The target is an antibiotic biosynthesis monooxygenase from Novosphingobium, possibly a single domain of it. The site spans a helical stretch, adjoining loops and neighboring strands.

Target sequence: MPIAIVGQFRIPVENLAAARPLMIAVIQASRAEAGCIEYNYAEDLLDPGLIRVSEIWESREHLAAHFKSAHMQRWIAERADLGLSSRQVTGFAAERGEPL

Starting minibinder, 84 residues: PNPKAAALLKEIIALMKELKEKLAQENPSLNELFEIMVRILDLFEEQAKAFEEAGEGDGGDGELRKEARAAEDEMFPIGINFMA

A model of the two together, with the target as the first chain:
Amino acid sequence: MPIAIVGQFRIPVENLAAARPLMIAVIQASRAEAGCIEYNYAEDLLDPGLIRVSEIWESREHLAAHFKSAHMQRWIAERADLGLSSRQVTGFAAERGEPL
Amino acid sequence: PNPKAAALLKEIIALMKELKEKLAQENPSLNELFEIMVRILDLFEEQAKAFEEAGEGDGGDGELRKEARAAEDEMFPIGINFMA
């Protein structure tokens, strides 16, 4: 059963320049994982510092392996140092989608 | 019953309680939270192996499997909120 993840978090605007290369690194590492269908962070055009999150994983087991990965452990420490706040992330069990 | 899977579930439940207590703290340690999360996930993996070793199709551990699933369902939103 695929898992879709939708969420958001904030990075203080003064830390965005430092945060961007670190976010790029975790996105690239996560996209290389087995079972990663989608892994995206996007800066909100109308709300500086708000980062929109979307992820799709093939299964709960793939997502659990992602939770144990070295790059996620590193990112969790880095985002704490960057002052990340207001994190809200929700997971949904979903059937595999089709193009509309 | 599956005594290996039952022992693992007992340990999982104890670690989930510890995780919830640490999350309720005003300023919890990220390293401690991460270590507890990873250990819980590893124990779920070992429990799944213990169920496989006992053989499928025997209804004798049905309640234990229900309890194991309930623990996993409780833990997964915490993992998503913390780790994803």
């Amino acid at each position: 059963m695929p898992i879709a993840i939708v969420g958001q978090f904030r990075i203080p605007v003064e830390n965005l320049a430092a945060a961007r290369p670190l976010m790029i690194a975790v996105i690239q590492a996560s996209r290389a994982e087995a079972g990663c269908i989608e892994y995206n962070y996007a800066e909100d055009l109308l709300d500086p510092g708000l980062i929109r999150v979307s992820e799709i994983w093939e299964s709960r087991e793939h997502l659990a392996a992602h939770f144990k990965s070295a790059h996620m452990q590193r990112w969790i420490a880095e985002r704490a140092d960057l002052g990340l706040s207001s994190r809200q992330v929700t997971g949904f069990a979903a059937e595999r989608g089709e193009p509309l | 019953p599956n005594p290996k899977a039952a022992a693992l579930l007992k340990e999982i439940i104890a670690l989930m309680k510890e995780l919830k207590e640490k999350l309720a703290q005003e300023n919890p340690s990220l390293n401690e939270l991460f270590e507890i999360m990873v250990r819980i996930l590893d124990l779920f993996e070992e429990q799944a192996k213990a169920f496989e070793e006992a053989g499928e199709g025997d209804g004798g551990d049905g309640e234990l499997r229900k309890e194991a699933r309930a623990a996993e369902d409780e833990m997964f939103p915490i993992g998503i909120n913390f780790m994803a």

All structures and binding effects here are computed, not measured. Each round mutates the baseline, the best binder so far, which is replaced only by a predicted improvement.

Round 1 makes L30->R/E45->M in binder helix 2 and F82->Y in helix 3. The starting binder has no reliable placement, so its contacts are unknown. Which way does affinity shift?

Prediction: Downward; affinity likely drops. The variant cannot be placed reliably either, leaving no contacts to explain why.

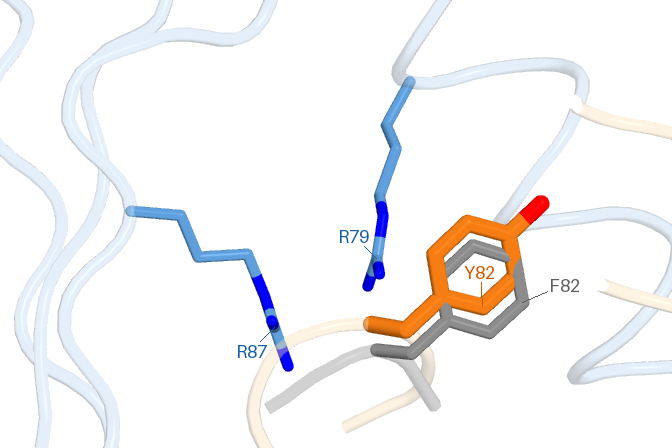
F82->Y near target R79 and R87, with the old side chain gray, the new one orange and the target blue. Only one of the repeated predictions is pictured each time, with dashes for its possible hydrogen bonds; some don't hold up in repeat predictions, and the text doesn't count them.

Round 2 makes I13->L in helix 1 and F34->W/I36->R in helix 2, again without known contacts. Does binding rise?

Prediction: Yes, it likely rises sharply, and this becomes the baseline. Binder W34 lies against target K68, Q73 and I76 and hydrogen-bonds to the backbone of F67. Tryptophan offers a broad ring and an NH donor that phenylalanine lacks. It is the probable anchor, since L13 and R36 make no lasting contact, though it is not tested alone.

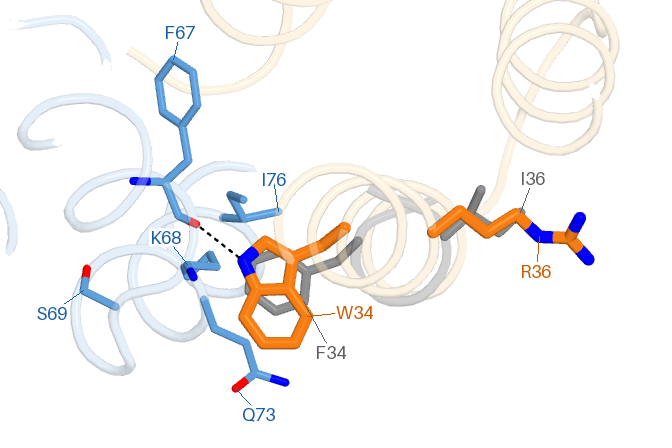
F34->W/I36->R with target F67, K68, Q73 and I76.

Round 3 makes L30->P/G79->A. Binder L30 rests on target I76, and G79, in helix 3, grazes target F67. Is binding improved, impaired or maintained?

Prediction: Likely improved, giving a new baseline. P30 only brushes target I76 and A80, but binder A79 and A84 now meet target F67, which binder F76 leaves. Alanine's methyl may fill a gap and steady the helix, although proline could also contribute.

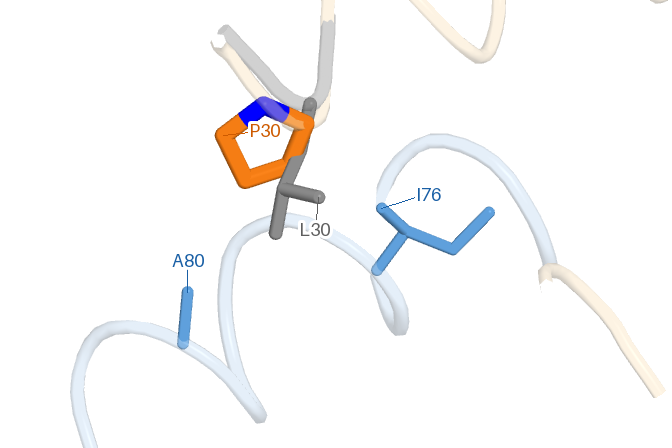
L30->P beside target I76 and A80.

Round 4 makes E56->D/F76->Y. Binder E56 is in a loop with no steady target contact; F76, in helix 3, covers target R60, L63 and A64. Where does affinity move?

Prediction: In neither direction; it is likely about unchanged. Y76 hydrogen-bonds to the backbone of target R60 but loses L63 and A64, plausibly an even trade. Binder R69 also nears the like-charged R60.

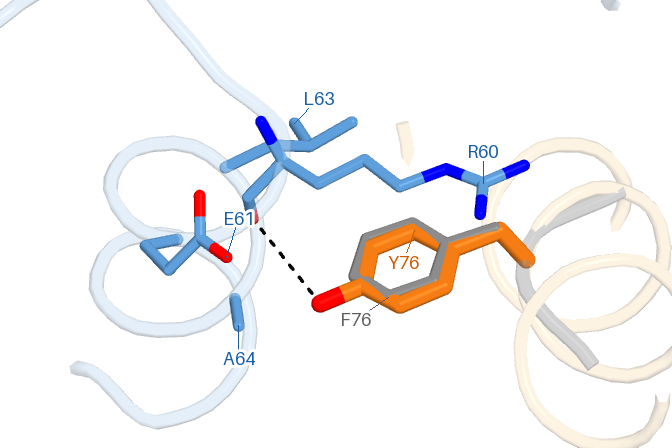
F76->Y beside target R60, L63 and A64.

Round 5 makes L41->V/F76->Y/A79->S. Binder L41, in helix 2, contacts target A64, F67 and K68; F76 covers R60, L63 and A64; A79 meets F67. Does binding strengthen?

Prediction: No, it likely falls steeply. V41 scarcely reaches its partners, Y76 keeps only R60, and S79 sets a polar group against F67. Binder D73 loses its salt bridge to target R60. Since round 4 tolerates tyrosine, the shorter valine or the serine is the likelier cause.

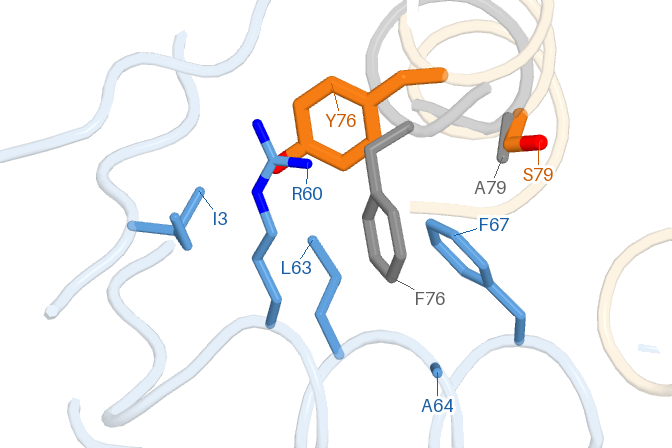
F76->Y/A79->S with target R60, L63, A64 and F67.

Round 6 makes W34->H/E72->Q/I80->L. Binder W34 holds target F67, K68, Q73 and I76. In helix 3, E72 sits near like-charged target E61, and I80 nestles among I5, L63, F67 and V89 to G91. How does binding fare?

Prediction: Likely much impaired. H34 keeps the hydrogen bond but loses K68. L80 bonds to target R87 through its backbone, yet retains only I5 of the former pocket. Poorer fit probably outweighs any repulsion relieved by Q72.

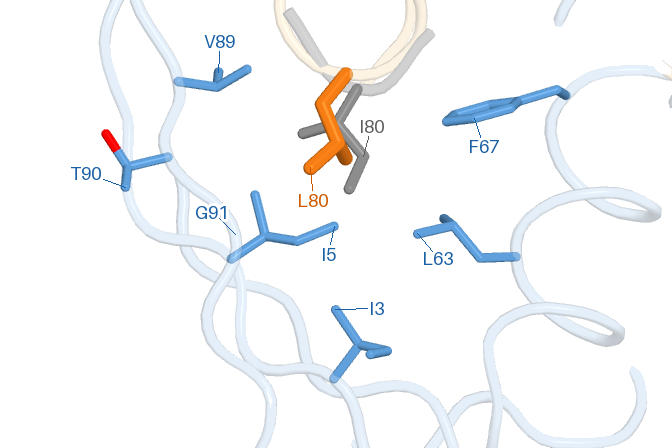
I80->L among target I5, L63, F67 and V89.

Round 7 makes E35->K/F76->Y. Binder E35, in helix 2, has no lasting partner; F76 covers target R60, L63 and A64. Which way does affinity go?

Prediction: Likely neither way. Y76 again trades nonpolar contact for the hydrogen bond to R60. K35 stays off the target, probably explaining why the charge reversal is tolerated.

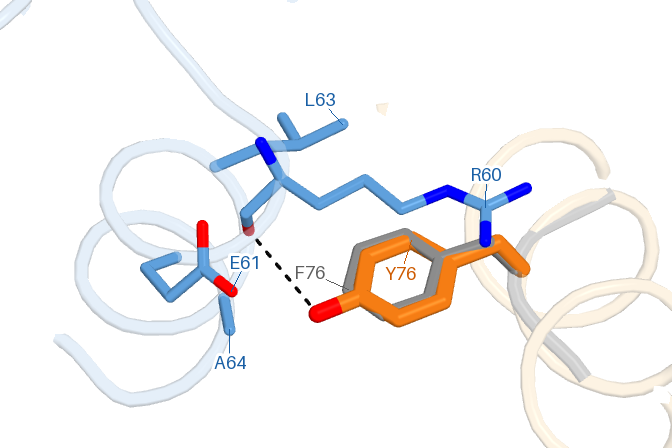
F76->Y with target R60, E61, L63 and A64.

Round 8 makes L41->K/E45->R/E72->S. Binder L41 contacts target A64, F67 and K68, E45 forms a salt bridge with K68, and E72 lies near E61. Does binding increase?

Prediction: No, it likely drops heavily, and the placement becomes uncertain. Positive charges replacing a nonpolar contact and a salt bridge would plausibly repel target K68.

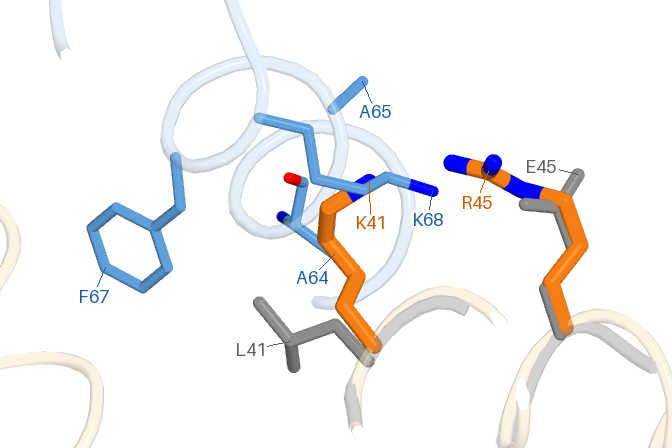
L41->K/E45->R overlaid on the baseline pose, near target A64, F67 and K68.

Round 9 makes P30->V/A79->Q/F82->I. Binder P30 brushes target I76 and A80, and A79 meets F67. Binder F82 leans on target I76, its backbone bonding to R79 and R87. Is binding helped, harmed or preserved?

Prediction: Likely harmed. V30 grazes I76 and Q79 still meets F67, but I82 loses I76 and R87. Binder L41, F76 and I80 also shed contacts, suggesting that the bulkier glutamine or the missing ring disturbs the fit.

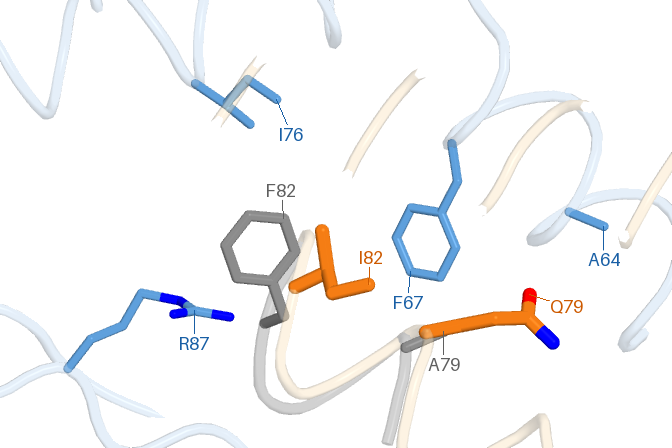
F82->I/A79->Q with target F67, I76 and R87.

Round 10 makes V38->Y/F76->M/N81->A. Binder V38, in helix 2, touches target K68, F76 covers R60, L63 and A64, and N81's backbone bonds to R87. In which direction does affinity shift?

Prediction: Likely far downward, with no dependable pose. Tyrosine may crowd K68, and methionine lacks a flat ring, but the effects cannot be separated.

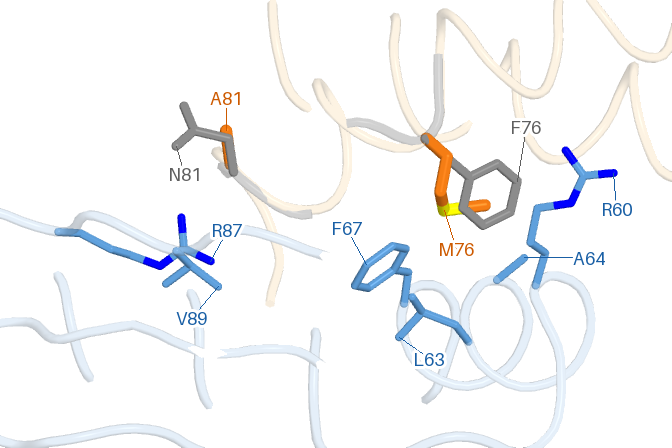
F76->M/N81->A near target R60, L63, R87 and V89.

Round 11 makes N31->S/F76->Y. Binder N31, in helix 2, hydrogen-bonds to target Q73; F76 covers R60, L63 and A64. Does binding rise?

Prediction: No, it likely stays flat. Y76 behaves as in round 7, while S31 lets go of Q73, suggesting that this hydrogen bond is dispensable.

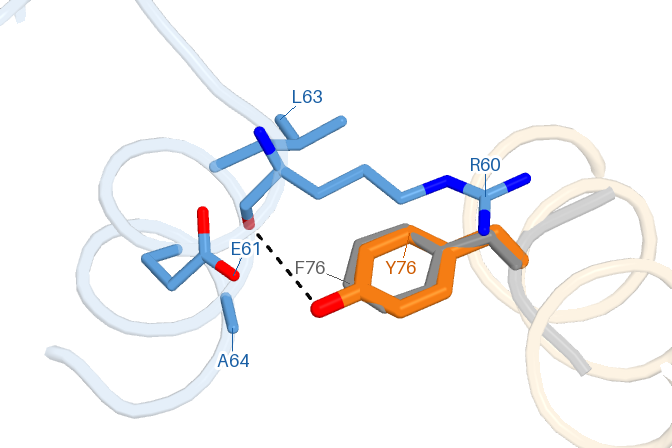
F76->Y against target R60, L63 and A64.

Round 12 makes D42->N/F76->V. Binder D42, in helix 2, pairs with target K68's charge; F76 covers R60, L63 and A64. Does binding improve, suffer or hold?

Prediction: It likely suffers badly, and the binder cannot be placed with confidence. Asparagine cannot form the salt bridge, and valine is short and a poor helix former; either could be responsible.

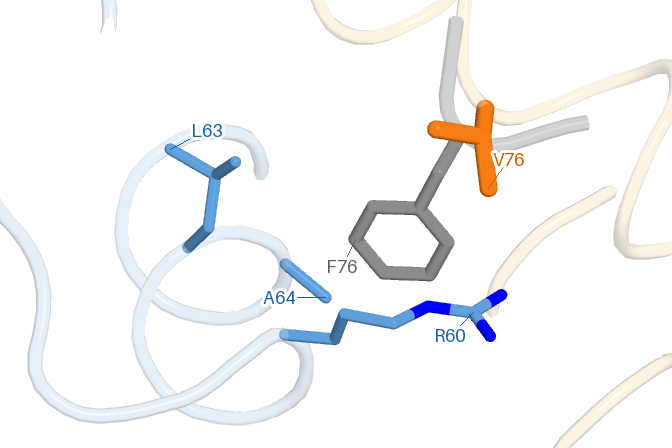
F76->V near target R60, L63 and A64.

Round 13 makes K66->R/F76->Y/P77->A, all in helix 3. Binder K66 and P77 have no steady partners; F76 covers target R60, L63 and A64. Where does affinity go?

Prediction: Likely upward, making this the baseline. Y76 bonds to the backbone of R60 while keeping L63. Binder N81 gains a hydrogen bond to target V89's backbone and P30 settles on I76, though binder M83 loses its bond to target R79. R66 and A77 remain off the target. Tyrosine brings no gain in earlier rounds, so removing proline may help by regularizing the helix; no variant isolates this.

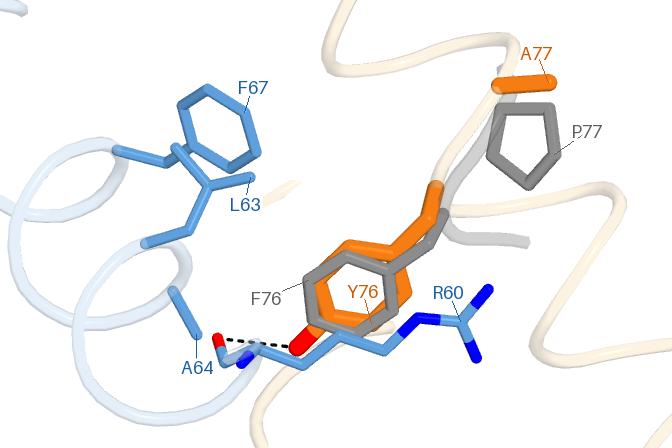
F76->Y/P77->A with target R60, L63, A64 and F67.

Round 14 makes P30->V/Y76->F. Binder P30 rests on target I76; Y76 contacts L63 and hydrogen-bonds to R60. Does binding grow stronger?

Prediction: No, it likely stays level. V30 touches target I76 and A77. F76 gives up the hydrogen bond but adds A64 and F67, while binder N81 releases V89. The two rings appear roughly interchangeable.

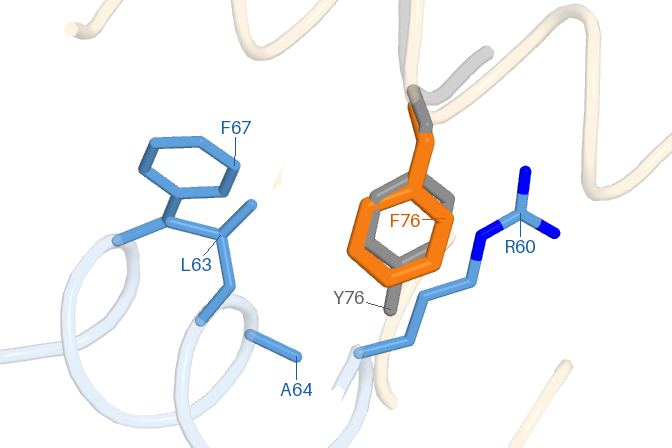
Y76->F beside target R60, L63, A64 and F67.

Round 15 makes D42->E/Y76->P/N81->Q. Binder D42 pairs with target K68, Y76 contacts R60 and L63, and N81 bonds to R87 and V89. Is binding improved, impaired or maintained?

Prediction: Likely severely impaired, with no trustworthy pose. Proline removes the ring's broad surface and may distort helix 3. The other mutations keep their chemistry but may overreach their partners.

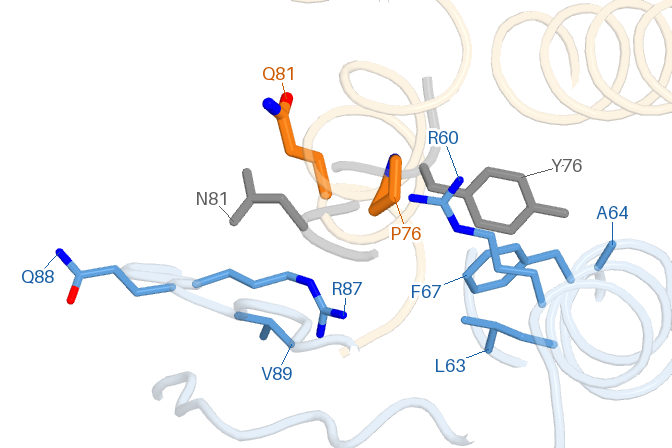
Y76->P/N81->Q overlaid on the baseline pose, near target R60, L63, R87 and V89.

Round 16 makes E72->W/F82->H/A84->Q. Binder E72 grazes target R60. Binder F82 leans on target I76 and bonds to R79 and R87; the terminal A84 tucks against I5 and F67 and also bonds to R87. Which way does affinity shift?

Prediction: Likely steeply downward, leaving the pose unresolved. Polar histidine and bulkier glutamine may suit these nonpolar contacts poorly, and tryptophan could add crowding.

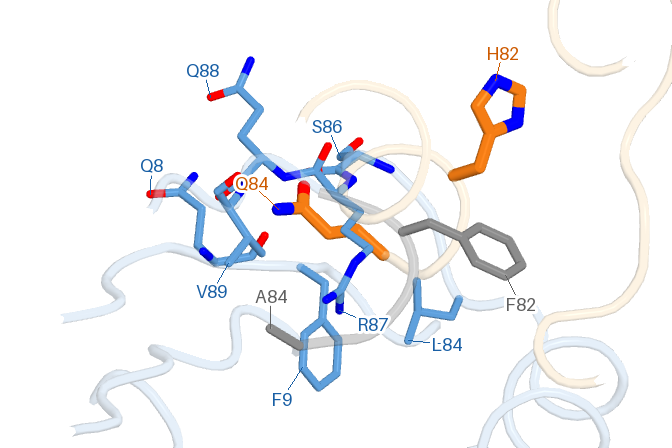
A84->Q/F82->H overlaid on the baseline pose, near target S86, R87 and V89.

Round 17 makes E45->M/E72->A/I80->S. Binder E45 pairs with target K68, E72 grazes R60, and I80 fills the pocket around I5, L63, F67 and V89. Does binding rise?

Prediction: No, it likely falls sharply, and no reliable placement remains. Serine would leave the pocket underfilled and methionine removes a salt bridge; both probably matter.

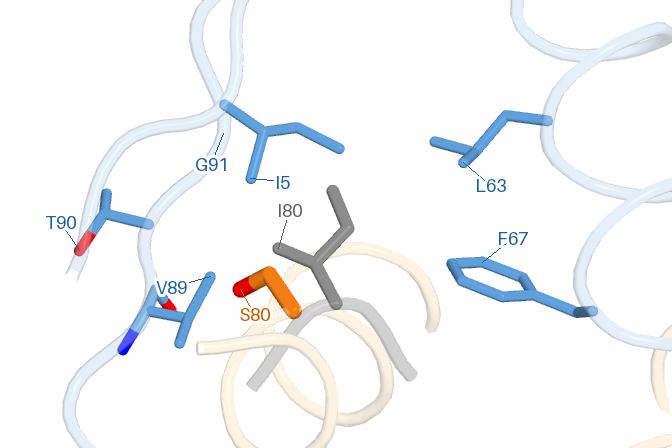
I80->S overlaid on the baseline pose, among target I5, L63, F67 and V89.

The best design comes from round 13 and carries I13->L/L30->P/F34->W/I36->R/K66->R/F76->Y/P77->A/G79->A. It has a confidently modelled interface and is predicted to bind far better than the start.

Final sequence: PNPKAAALLKEILALMKELKEKLAQENPSPNELWERMVRILDLFEEQAKAFEEAGEGDGGDGELRREARAAEDEMYAIAINFMA

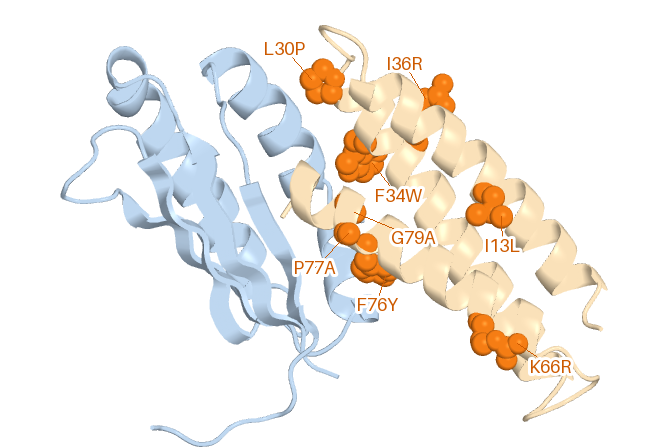
The final complex, with the target pale blue, the binder pale orange and side chains changed from the start as orange spheres.

The predictions favor a binder that surrounds target F67 with nonpolar groups and meets the nearby positive charges with acids. On binder helix 2, that means tryptophan at 34 to bond with the target backbone, valine at 38, leucine at 41, and D42 and E45 facing target K68. On helix 3, they favor D73 opposite target R60, phenylalanine or tyrosine at 76, alanine at 77 and 79, and isoleucine in the pocket at 80. Binder F82, M83 and a small A84 complete the nonpolar surface, while the tail's backbone bonds to target R87.

Binder positions 30, 31, 35 and 56 appear more forgiving. Although mutations tested together share the blame, the predictions argue against positive charge facing target K68, nonaromatic residues at binder 76, and smaller or more polar replacements at 34, 41, 80 and 82.